# Changing a minibinder against a Burkholderiales response regulator

The target is a response regulator from Burkholderiales, and the sequence used here may represent just one domain of it.

Target sequence: MSVKAFVVEDNAAIREGLCEALWEMAGIETAGVAASEKAAVAWLTDEANDWDIAIVDLILEPGGSGFGVLHALRNRLPGRRMVVLTGLASADVRAKCEALGSDGVFDKAIETEALMDYCRSLAEGHAPGPAPASDPA

The starting design is an 86-residue helical minibinder: MSKREAERLAKRIFKKAFREWLRERRKRNPSDEYTREEQHEFSKVAMRVARKIKNPELKRAFYLLALTIMGAESFKNAIDELMRSE

Co-folded model of the target and the binder:
């Protein structure tokens, strides 16, 4: 079964690279992309659009953020995953994302491999466990 | 090929691609301050290189390296650090 992703990222280089890596490393087709909170929410809440996982950066254009995307999608259809890929992956940020209904948070600097492993597991039909925490106990 | 070997070779390939792109870019702009557009231009070069890699471990290492560099808070600092590494 082909898993469909949606990528929310305002940096075109990162957005394009992520889409290609998702296909090449995880076998995940990208059904769409957005560079802003507004565009992402419009697409993800449109019932005509089919998607399984949204990968969201928290820092977007001025006036919007990935937190808004998470909040808008907190009551999504069962089985739809919302994960965060961001340079702002502090403990406080992770807690806020979890409270807003995210299924995982991945640090762009050190957890890109973990994100790809999560996506591969999803594509293989396994329900992924909670995203690895970057903070030790 | 081991993960460590793949990572080392991916760095070599990435650095070669960057040096070749930089040589052409310096004809237009001698600065070491890369614009967002230039970063995007180089990311396309990197993706073309990645597509040609056949070895799965090497391809994986290369994509992960490219994402790390492009996603860094400072592209210049990330690329400078990479170019200093072995």
């Amino acid at each position: 079964m082909s898993v469909k992703a949606f990528v929310v990222e305002d940096n075109a280089a990162i957005r394009e690279g992520l889409c290609e890596a998702l296909w090449e490393m995880a076998g995940i087709e990208t059904a769409g992309v957005a560079a802003s909170e507004k565009a992402a929410v419009a697409w993800l809440t449109d019932e005509a659009n089919d998607w399984d996982i949204a990968i969201v950066d928290l820092i977007l254009e001025p006036g919007g953020s990935g937190f808004g995307v998470l909040h808008a999608l907190r009551n999504r259809l069962p089985g739809r995953r919302m994960v965060v890929l961001t340079g702002l992956a502090s403990a406080d940020v992770r807690a806020k994302c979890e409270a807003l209904g995210s299924d995982g948070v991945f640090d762009k600097a050190i957890e890109t491999e973990a994100l790809m492993d999560y996506c591969r597991s999803l594509a293989e039909g396994h329900a992924p466990g909670p995203a690895p925490a970057s903070d030790p106990a | 090929m081991s993960k460590r070997e793949a990572e080392r070779l991916a760095k070599r390939i990435f650095k070669k691609a960057f040096r070749e792109w930089l040589r052409e870019r310096r004809k237009r702009n001698p600065s070491d301050e890369y614009t967002r557009e230039e970063q995007h231009e180089f990311s396309k070069v990197a993706m073309r290189v990645a597509r040609k890699i056949k070895n799965p471990e090497l391809k994986r290492a290369f994509y992960l390296l490219a994402l790390t560099i492009m996603g860094a808070e400072s592209f210049k600092n990330a690329i400078d650090e990479l170019m200093r590494s072995e």

The site lies mainly on two helical stretches of the target, Ala12 to Met25 and Thr112 to Arg120, with adjoining loops. It combines small or nonpolar residues, including Ala13, Gly17, Leu18, Ala21 and Met25, with the acidic Glu16, Glu20, Glu24, Glu113 and Asp117. The binder faces it chiefly with helices 2 and 3.

All structures and outcomes here are computed predictions, and none has been confirmed by experiment. Each round changes binder residues in the best design so far and is judged against that design.

## Round 1: Val45→Ile + Tyr63→Arg

Val45, in binder helix 2, has no steady contact with the target, while Tyr63 in helix 3 lies against target Glu20, Ala21, Glu24 and Met25. Predicted binding is greatly weakened relative to the starting design, which is kept.

Arg63 forms salt bridges with Glu20 and Glu24 and still touches Ala21, but leaves Met25. Binder His40 also loses target Ala12 and Ala13 as the contacts of helix 2 shift. In this setting, the new charge pairs may not repay the lost packing.

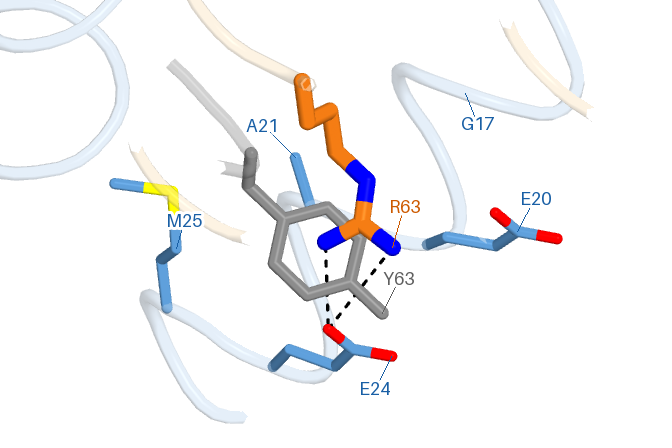
Tyr63→Arg near target Glu20, Ala21, Glu24 and Met25, with the old side chain gray, the new one orange and the target's residues blue. In every panel, a dashed line is a polar contact in that particular model; some don't hold up in repeat predictions, and the text doesn't count them.

## Round 2: Ala66→Ile + Met70→Phe

Both positions are in helix 3, where Ala66 makes no lasting target contact and Met70 only grazes target Asn11 and Ile14. Under these changes, predicted affinity moves upward, and both are carried forward.

Phe70 rests on target Ala13. Elsewhere, binder Met47 gains target Glu16 and binder Leu67 gains target Ile14. Ile66 stays off the interface but may improve the binder's own packing, so either change could be responsible.

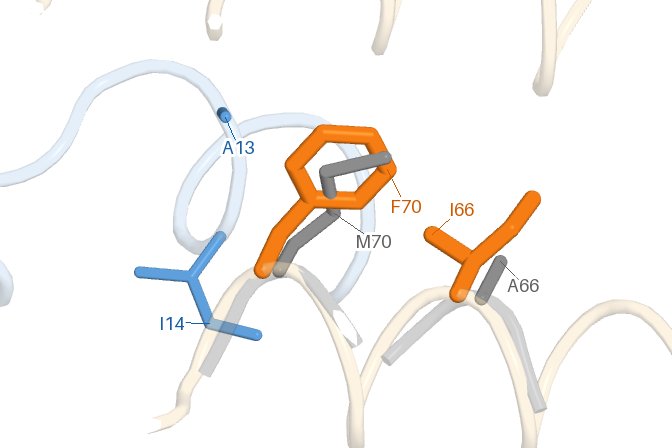
Ala66→Ile + Met70→Phe, with target Ala13 and Ile14.

## Round 3: Phe70→Glu + Gly71→Glu

Phe70 sits on target Ala13, and its neighbor Gly71 brushes target Ile14 and Lys108. If both become glutamate, the computed verdict for binding is severe impairment, and neither is kept.

The binder can no longer be placed reliably on the target. Plausibly, it is costly to strip water from carboxylates beside a nonpolar patch, especially within an already acidic site.

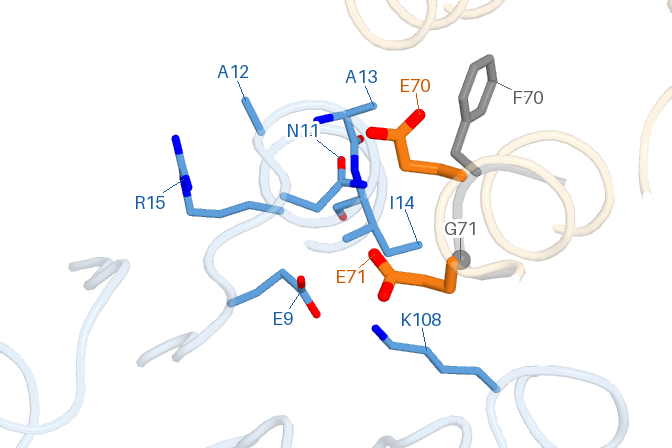
Phe70→Glu + Gly71→Glu laid onto the earlier design's pose, near target Asn11, Ala13, Ile14 and Lys108.

## Round 4: Gln39→Ile + Arg51→Val

In helix 2, Gln39 only just reaches target Ala13, while Arg51 lies against target Glu20 and forms a salt bridge with it. Scoring places the variant's predicted binding far below that of the best design so far, so it is dropped.

No trustworthy arrangement emerges. Valine cannot replace the salt bridge, and both new residues are β-branched, which tends to destabilize helices. Either effect could contribute.

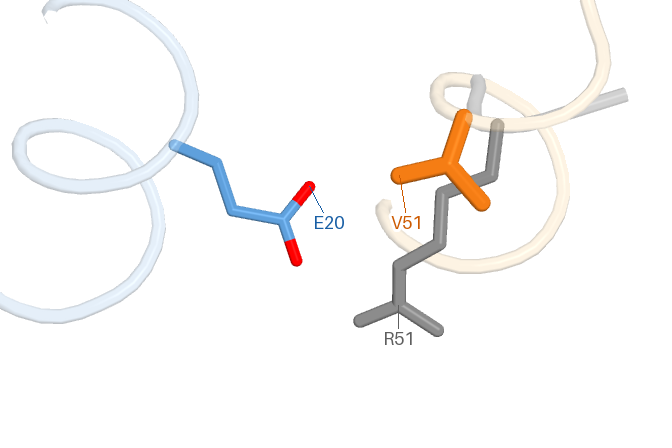
Arg51→Val laid onto the earlier design's pose, beside target Glu20.

## Round 5: Tyr63→Lys + Leu67→Met

Tyr63 covers target Glu20, Ala21, Glu24 and Met25, and now also hydrogen-bonds to Glu20. One turn along helix 3, Leu67 nestles against target Ile14, Gly17, Leu18 and Thr112. Modelled binding is much weakened, and the pair is discarded.

The binder's position becomes uncertain. Replacing a ring and a branched side chain with flexible chains probably blurs the fit at the center of the interface.

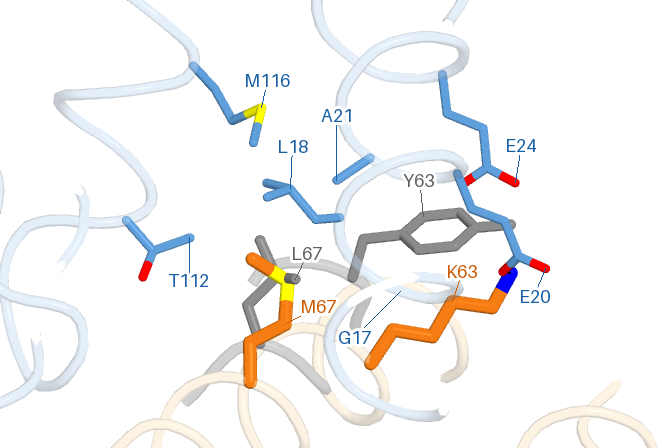
Tyr63→Lys + Leu67→Met among target Gly17, Leu18, Glu20, Ala21, Glu24 and Thr112.

## Round 6: Arg51→Met + Tyr63→Arg

Both old residues engage target Glu20, Arg51 through a salt bridge and Tyr63 through a hydrogen bond and packing. Under this pair, expected affinity moves sharply downward, leaving the best design so far in place.

There is no dependable complex to inspect. One reading is that an arginine at 63 cannot make up for losing both the ring there and the charge at 51.

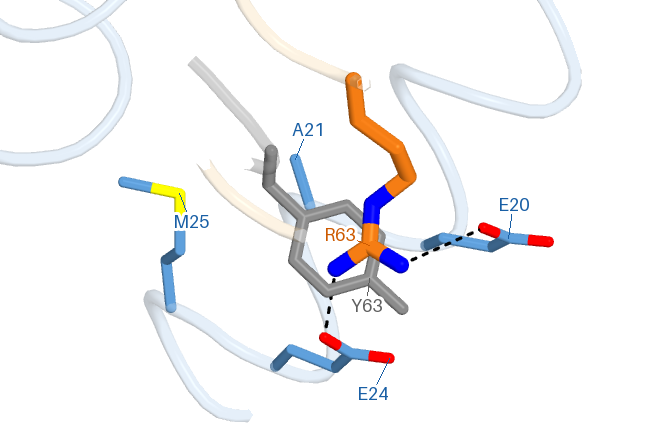
Tyr63→Arg, with target Glu20, Ala21, Glu24 and Met25.

## Round 7: Ser43→Lys + Arg60→Glu

Ser43 in helix 2 touches target Ala13, and Arg60 in helix 3 leans on target Met25. If these changes are introduced, the predicted verdict is a large impairment of binding, and they are set aside.

The prediction settles on no clear binding mode. Lysine may be too long for the serine's space, while glutamate at 60 may be repelled by target Glu113.

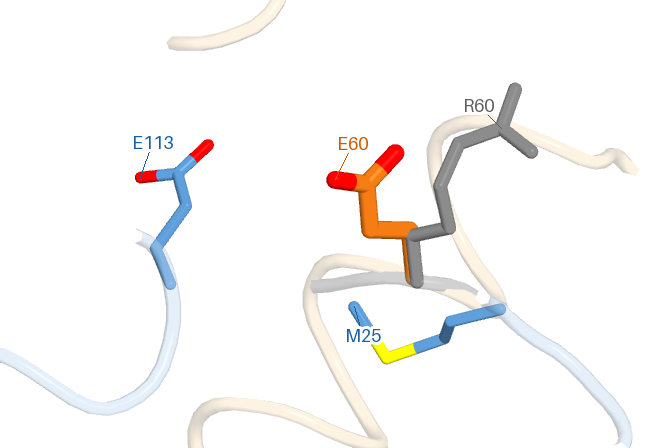
Arg60→Glu laid onto the earlier design's pose, near target Met25 and Glu113.

## Round 8: Lys3→Ala + Arg60→His

Lys3, in helix 1, forms a salt bridge with target Glu113, and Arg60 contacts target Met25. Scoring puts predicted binding about level with the best design so far, which is retained.

Ala3 loses the contact, while His60 still meets Met25. This suggests that the Lys3 salt bridge is dispensable and that position 60 does not strictly need arginine.

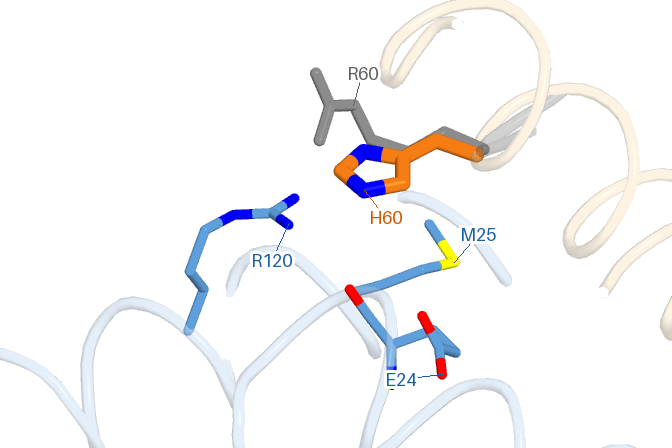
Arg60→His, with target Glu24, Met25 and Arg120.

## Round 9: Arg51→Lys + Leu67→Met

Arg51 pairs with target Glu20, and Leu67 fits against target Ile14, Gly17, Leu18 and Thr112. The computed call is greatly weakened binding, so neither change stays.

Lys51 keeps its charge but has no steady partner, and Met67 retains only Leu18 and Thr112. The hydrogen bonds from binder His40 to target Glu16 and from binder Tyr63 to Glu20 also disappear. Reach and shape seem to matter even when the chemical class is conserved.

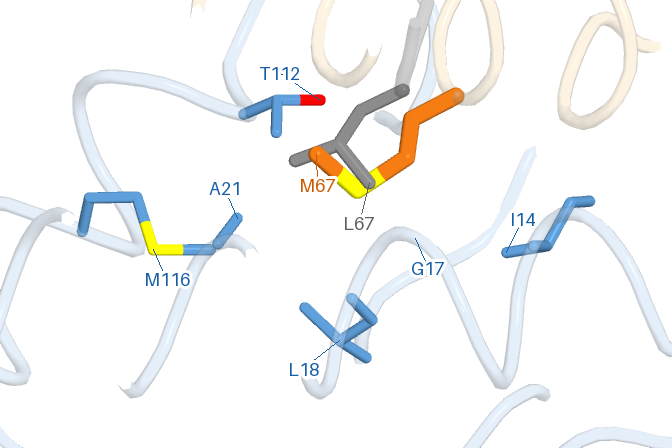
Leu67→Met amid target Ile14, Gly17, Leu18 and Thr112.

## Round 10: Arg60→Ala + Phe70→His

Arg60 and Phe70 meet opposite ends of the same target stretch, at Met25 and Ala13 respectively. Under these changes, modelled affinity falls steeply, and the variant is dropped.

Its placement is too uncertain to read contacts from. Alanine probably gives up the packing on Met25, and the more polar histidine may suit Ala13 poorly.

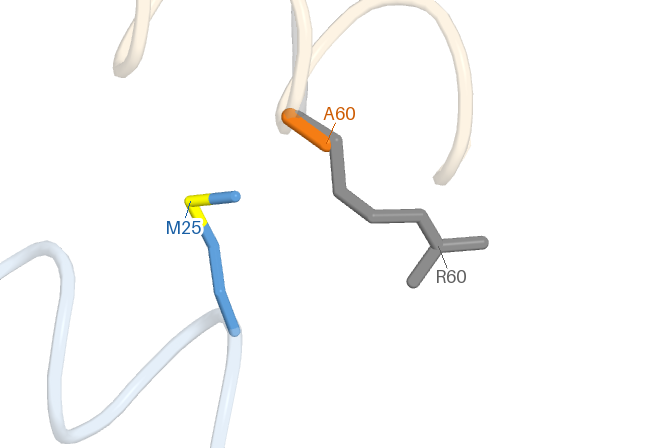
Arg60→Ala laid onto the earlier design's pose, beside target Met25.

## Round 11: Leu64→Tyr + Phe70→Val

Leu64, in helix 3, sits against target Met25, Thr112 and Glu113, while Phe70 covers target Ala13. With both replaced, the predicted verdict for binding is strong impairment, and neither change is adopted.

Tyr64 trades Thr112 for target Met116. Val70 touches Ala13 and target Ile14, but binder Leu67 loses Ile14. The bulkier tyrosine may disturb the seating of helix 3, although these modest shifts hardly explain so large a drop.

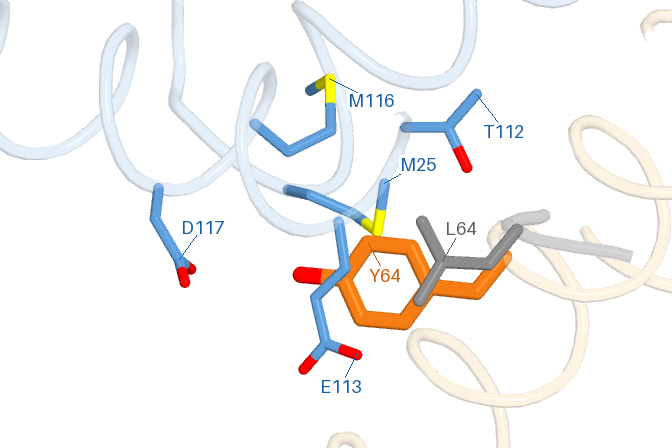
Leu64→Tyr, with target Met25, Thr112, Glu113 and Met116.

## Round 12: Ser43→Tyr + Arg60→Lys

Ser43 lies next to target Ala13, and Arg60 next to target Met25. Scoring places this pair far below the best design so far in predicted binding, and it is discarded.

No reliable docking is found. Since lysine preserves the charge at 60 and histidine is tolerated there in round 8, suspicion falls on crowding at 43, as in round 7. Neither round isolates that change.

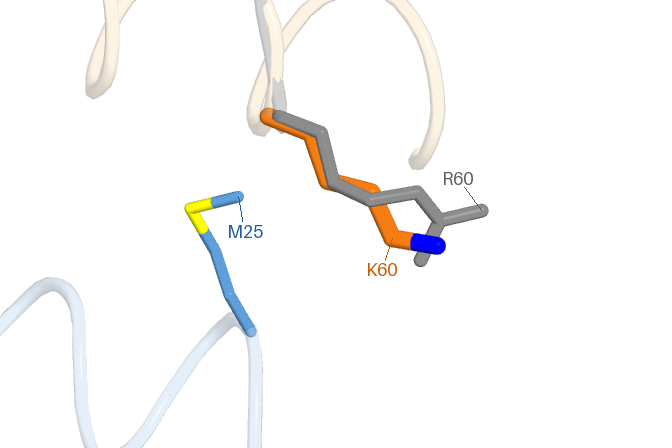
Arg60→Lys beside target Met25.

## Round 13: Arg51→Asn + Leu67→Ile

Arg51 bridges to target Glu20, while Leu67 contacts target Ile14, Gly17, Leu18 and Thr112. Expected binding is much weakened relative to the best design so far, which stands.

Asn51 merely skims target Glu16, and Ile67 loses Ile14 and Gly17. Binder His40 and Lys59 let go of target Glu16 and Glu24, respectively. New contacts, from binder Phe70 to Ile14 and binder Glu73 to target Leu88, apparently cannot compensate. Arginine's reach, leucine's shape or both may be needed.

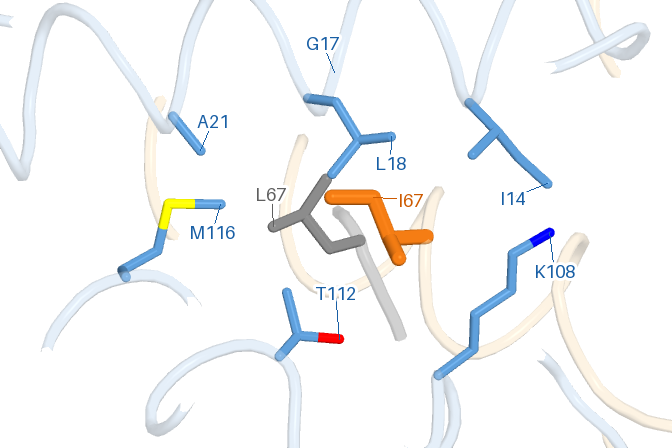
Leu67→Ile amid target Ile14, Gly17, Leu18 and Thr112.

## Round 14: Phe70→Met + Ile79→Met

Phe70 rests on target Ala13, whereas Ile79, in helix 4, has no persistent target contact. Under these changes, predicted affinity rises, and both are carried forward.

Met70, the starting residue again, keeps Ala13, and Met79 stays off the interface. Binder Arg36 gains a salt bridge with target Asp10 and binder His40 regains Ala13, though binder Leu67 loses target Ile14. Met79 might act indirectly through helix packing. Together with round 2, this leaves open whether methionine or phenylalanine is preferable at 70.

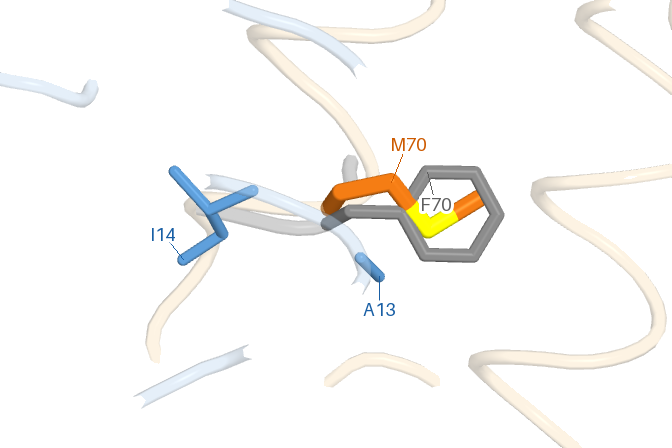
Phe70→Met, with target Ala13 and Ile14.

## Round 15: His40→Tyr + Met47→Arg

In helix 2, His40 lies on target Ala12, Ala13 and Glu16 and hydrogen-bonds to Glu16. Met47 touches target Glu16 and Glu20. If this pair is introduced, the computed verdict for binding is improvement, making it the best design so far.

Tyr40 preserves the histidine's contacts. Arg47 keeps the methionine's packing and adds salt bridges to both glutamates, while binder Arg36 loses its bridge to target Asp10. A positive charge between acidic side chains is an attractive explanation, but the larger ring at 40 may also contribute.

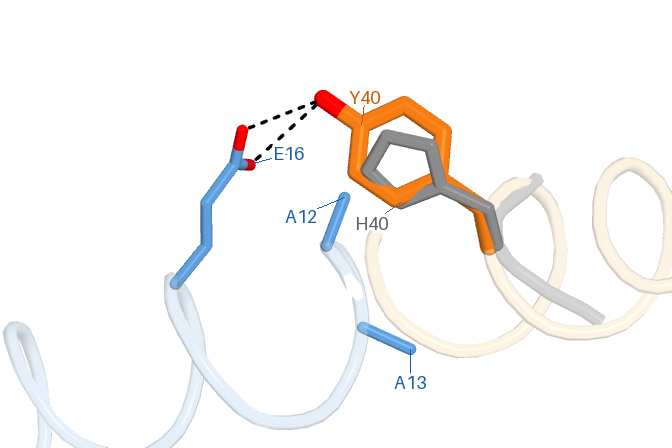
His40→Tyr, with target Ala12, Ala13 and Glu16.

## Round 16: Tyr63→Arg + Thr68→Ser

Tyr63 spans target Glu20, Ala21, Glu24 and Met25, and Thr68, also in helix 3, hydrogen-bonds to target Thr112. Scoring leaves predicted binding roughly level with the best design so far, so the changes are not adopted.

Arg63 forms salt bridges with Glu20 and Glu24 and, unlike in round 1, touches Met25. Ser68 hydrogen-bonds to the backbone of target Ala109. Arginine's effect at 63 seems to depend on context, perhaps on keeping Met25 or on the changes accumulated elsewhere.

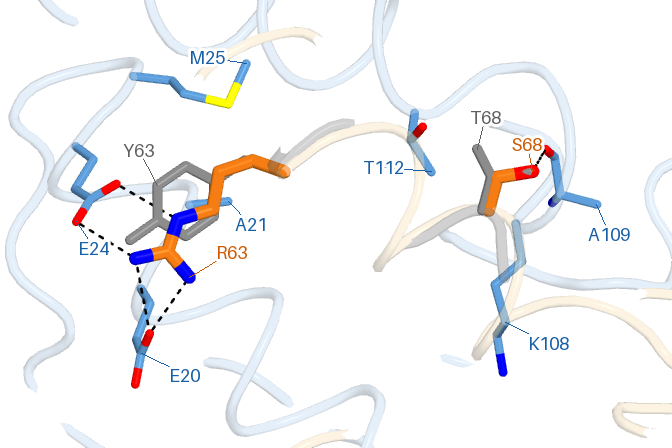
Tyr63→Arg + Thr68→Ser, with target Glu20, Glu24, Met25, Ala109 and Thr112.

## Round 17: Tyr40→Arg + Met70→Phe

Tyr40 covers target Ala12, Ala13 and Glu16, hydrogen-bonding to the last, and Met70 now touches target Ala13 and Ile14. Modelled binding is essentially unchanged, and the best design so far is kept.

Arg40 holds Ala12 and forms a salt bridge with Glu16, while Phe70 matches the methionine's contacts. Binder Gln39 loses target Asn11 and Ala13. The new charge pair may offset the lost contacts.

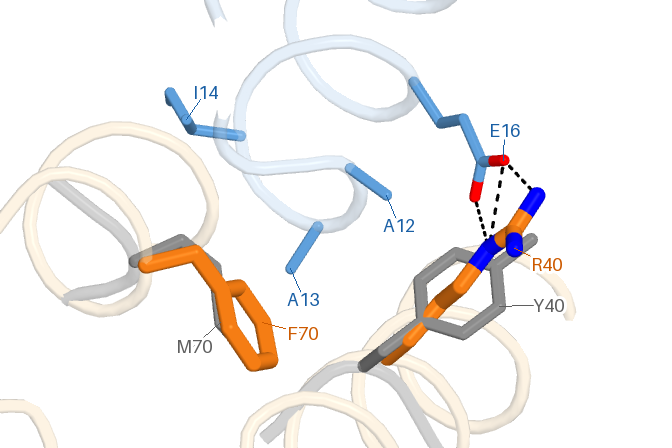
Tyr40→Arg + Met70→Phe, with target Ala12, Ala13, Ile14 and Glu16.

## Round 18: Tyr40→Arg + Tyr63→Leu

Each tyrosine combines packing with a hydrogen bond, Tyr40 to target Glu16 and Tyr63 to target Glu20. Under these changes, predicted affinity moves far downward, and neither is kept.

Arg40 behaves as in round 17. Leu63 reaches only target Glu24 and Met25, and Glu20 also loses its salt bridge with binder Arg47 and its packing with binder Arg51. Leucine is therefore the likelier cause, perhaps because it cannot support the polar network around Glu20.

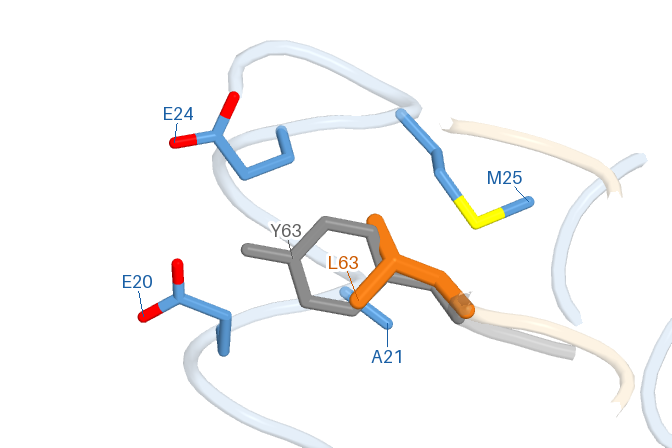
Tyr63→Leu, with target Glu20, Ala21, Glu24 and Met25.

## The final design

The overall best is the design from round 15: MSKREAERLAKRIFKKAFREWLRERRKRNPSDEYTREEQYEFSKVARRVARKIKNPELKRAFYLLILTIMGAESFKNAMDELMRSE

It differs from the start by His40→Tyr + Met47→Arg + Ala66→Ile + Ile79→Met. Its predicted binding is far better than that of the starting design, and its interface is modelled with confidence.

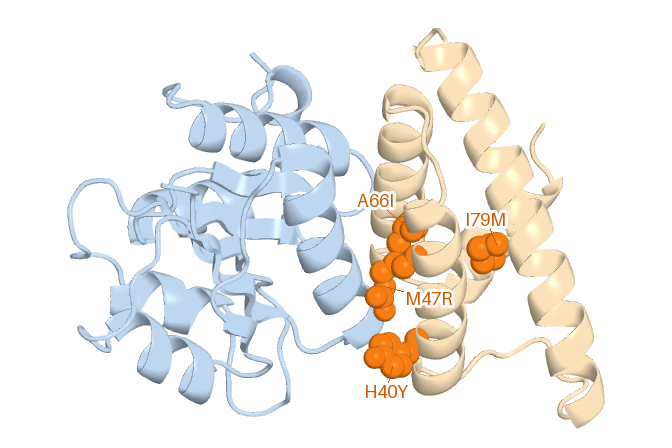
The whole final complex, with the target pale blue, the binder pale orange and the side chains that differ from the start as orange spheres.

## What this target wants from a binder

The predictions favor a closely fitted nonpolar center on binder helix 3. Leu64 meets target Met25, Thr112 and Met116, and Leu67 lies over target Gly17, Leu18 and Ala21. Methionine or phenylalanine at 70 covers target Ala13 and Ile14. At 63, tyrosine supplies both packing and a hydrogen bond to target Glu20, while arginine is tolerated in only one of the settings tried.

Beside this center, they favor long positive side chains facing the target's glutamates: binder Arg47 between Glu16 and Glu20, Arg51 at Glu20, and the untested Lys59 at Glu24. Binder position 40 suits a residue that can both pack and bond to Glu16, and position 43 seems best kept small. The salt bridge from binder Lys3 appears optional.

The predictions disfavor designs with acidic residues at binder positions 60, 70 or 71, histidine or valine at 70, added bulk at 43 or 64, lysine or leucine at 63, or even conservative replacements of Arg51 and Leu67. Because every change is tried alongside another, each of these single-position preferences remains an inference.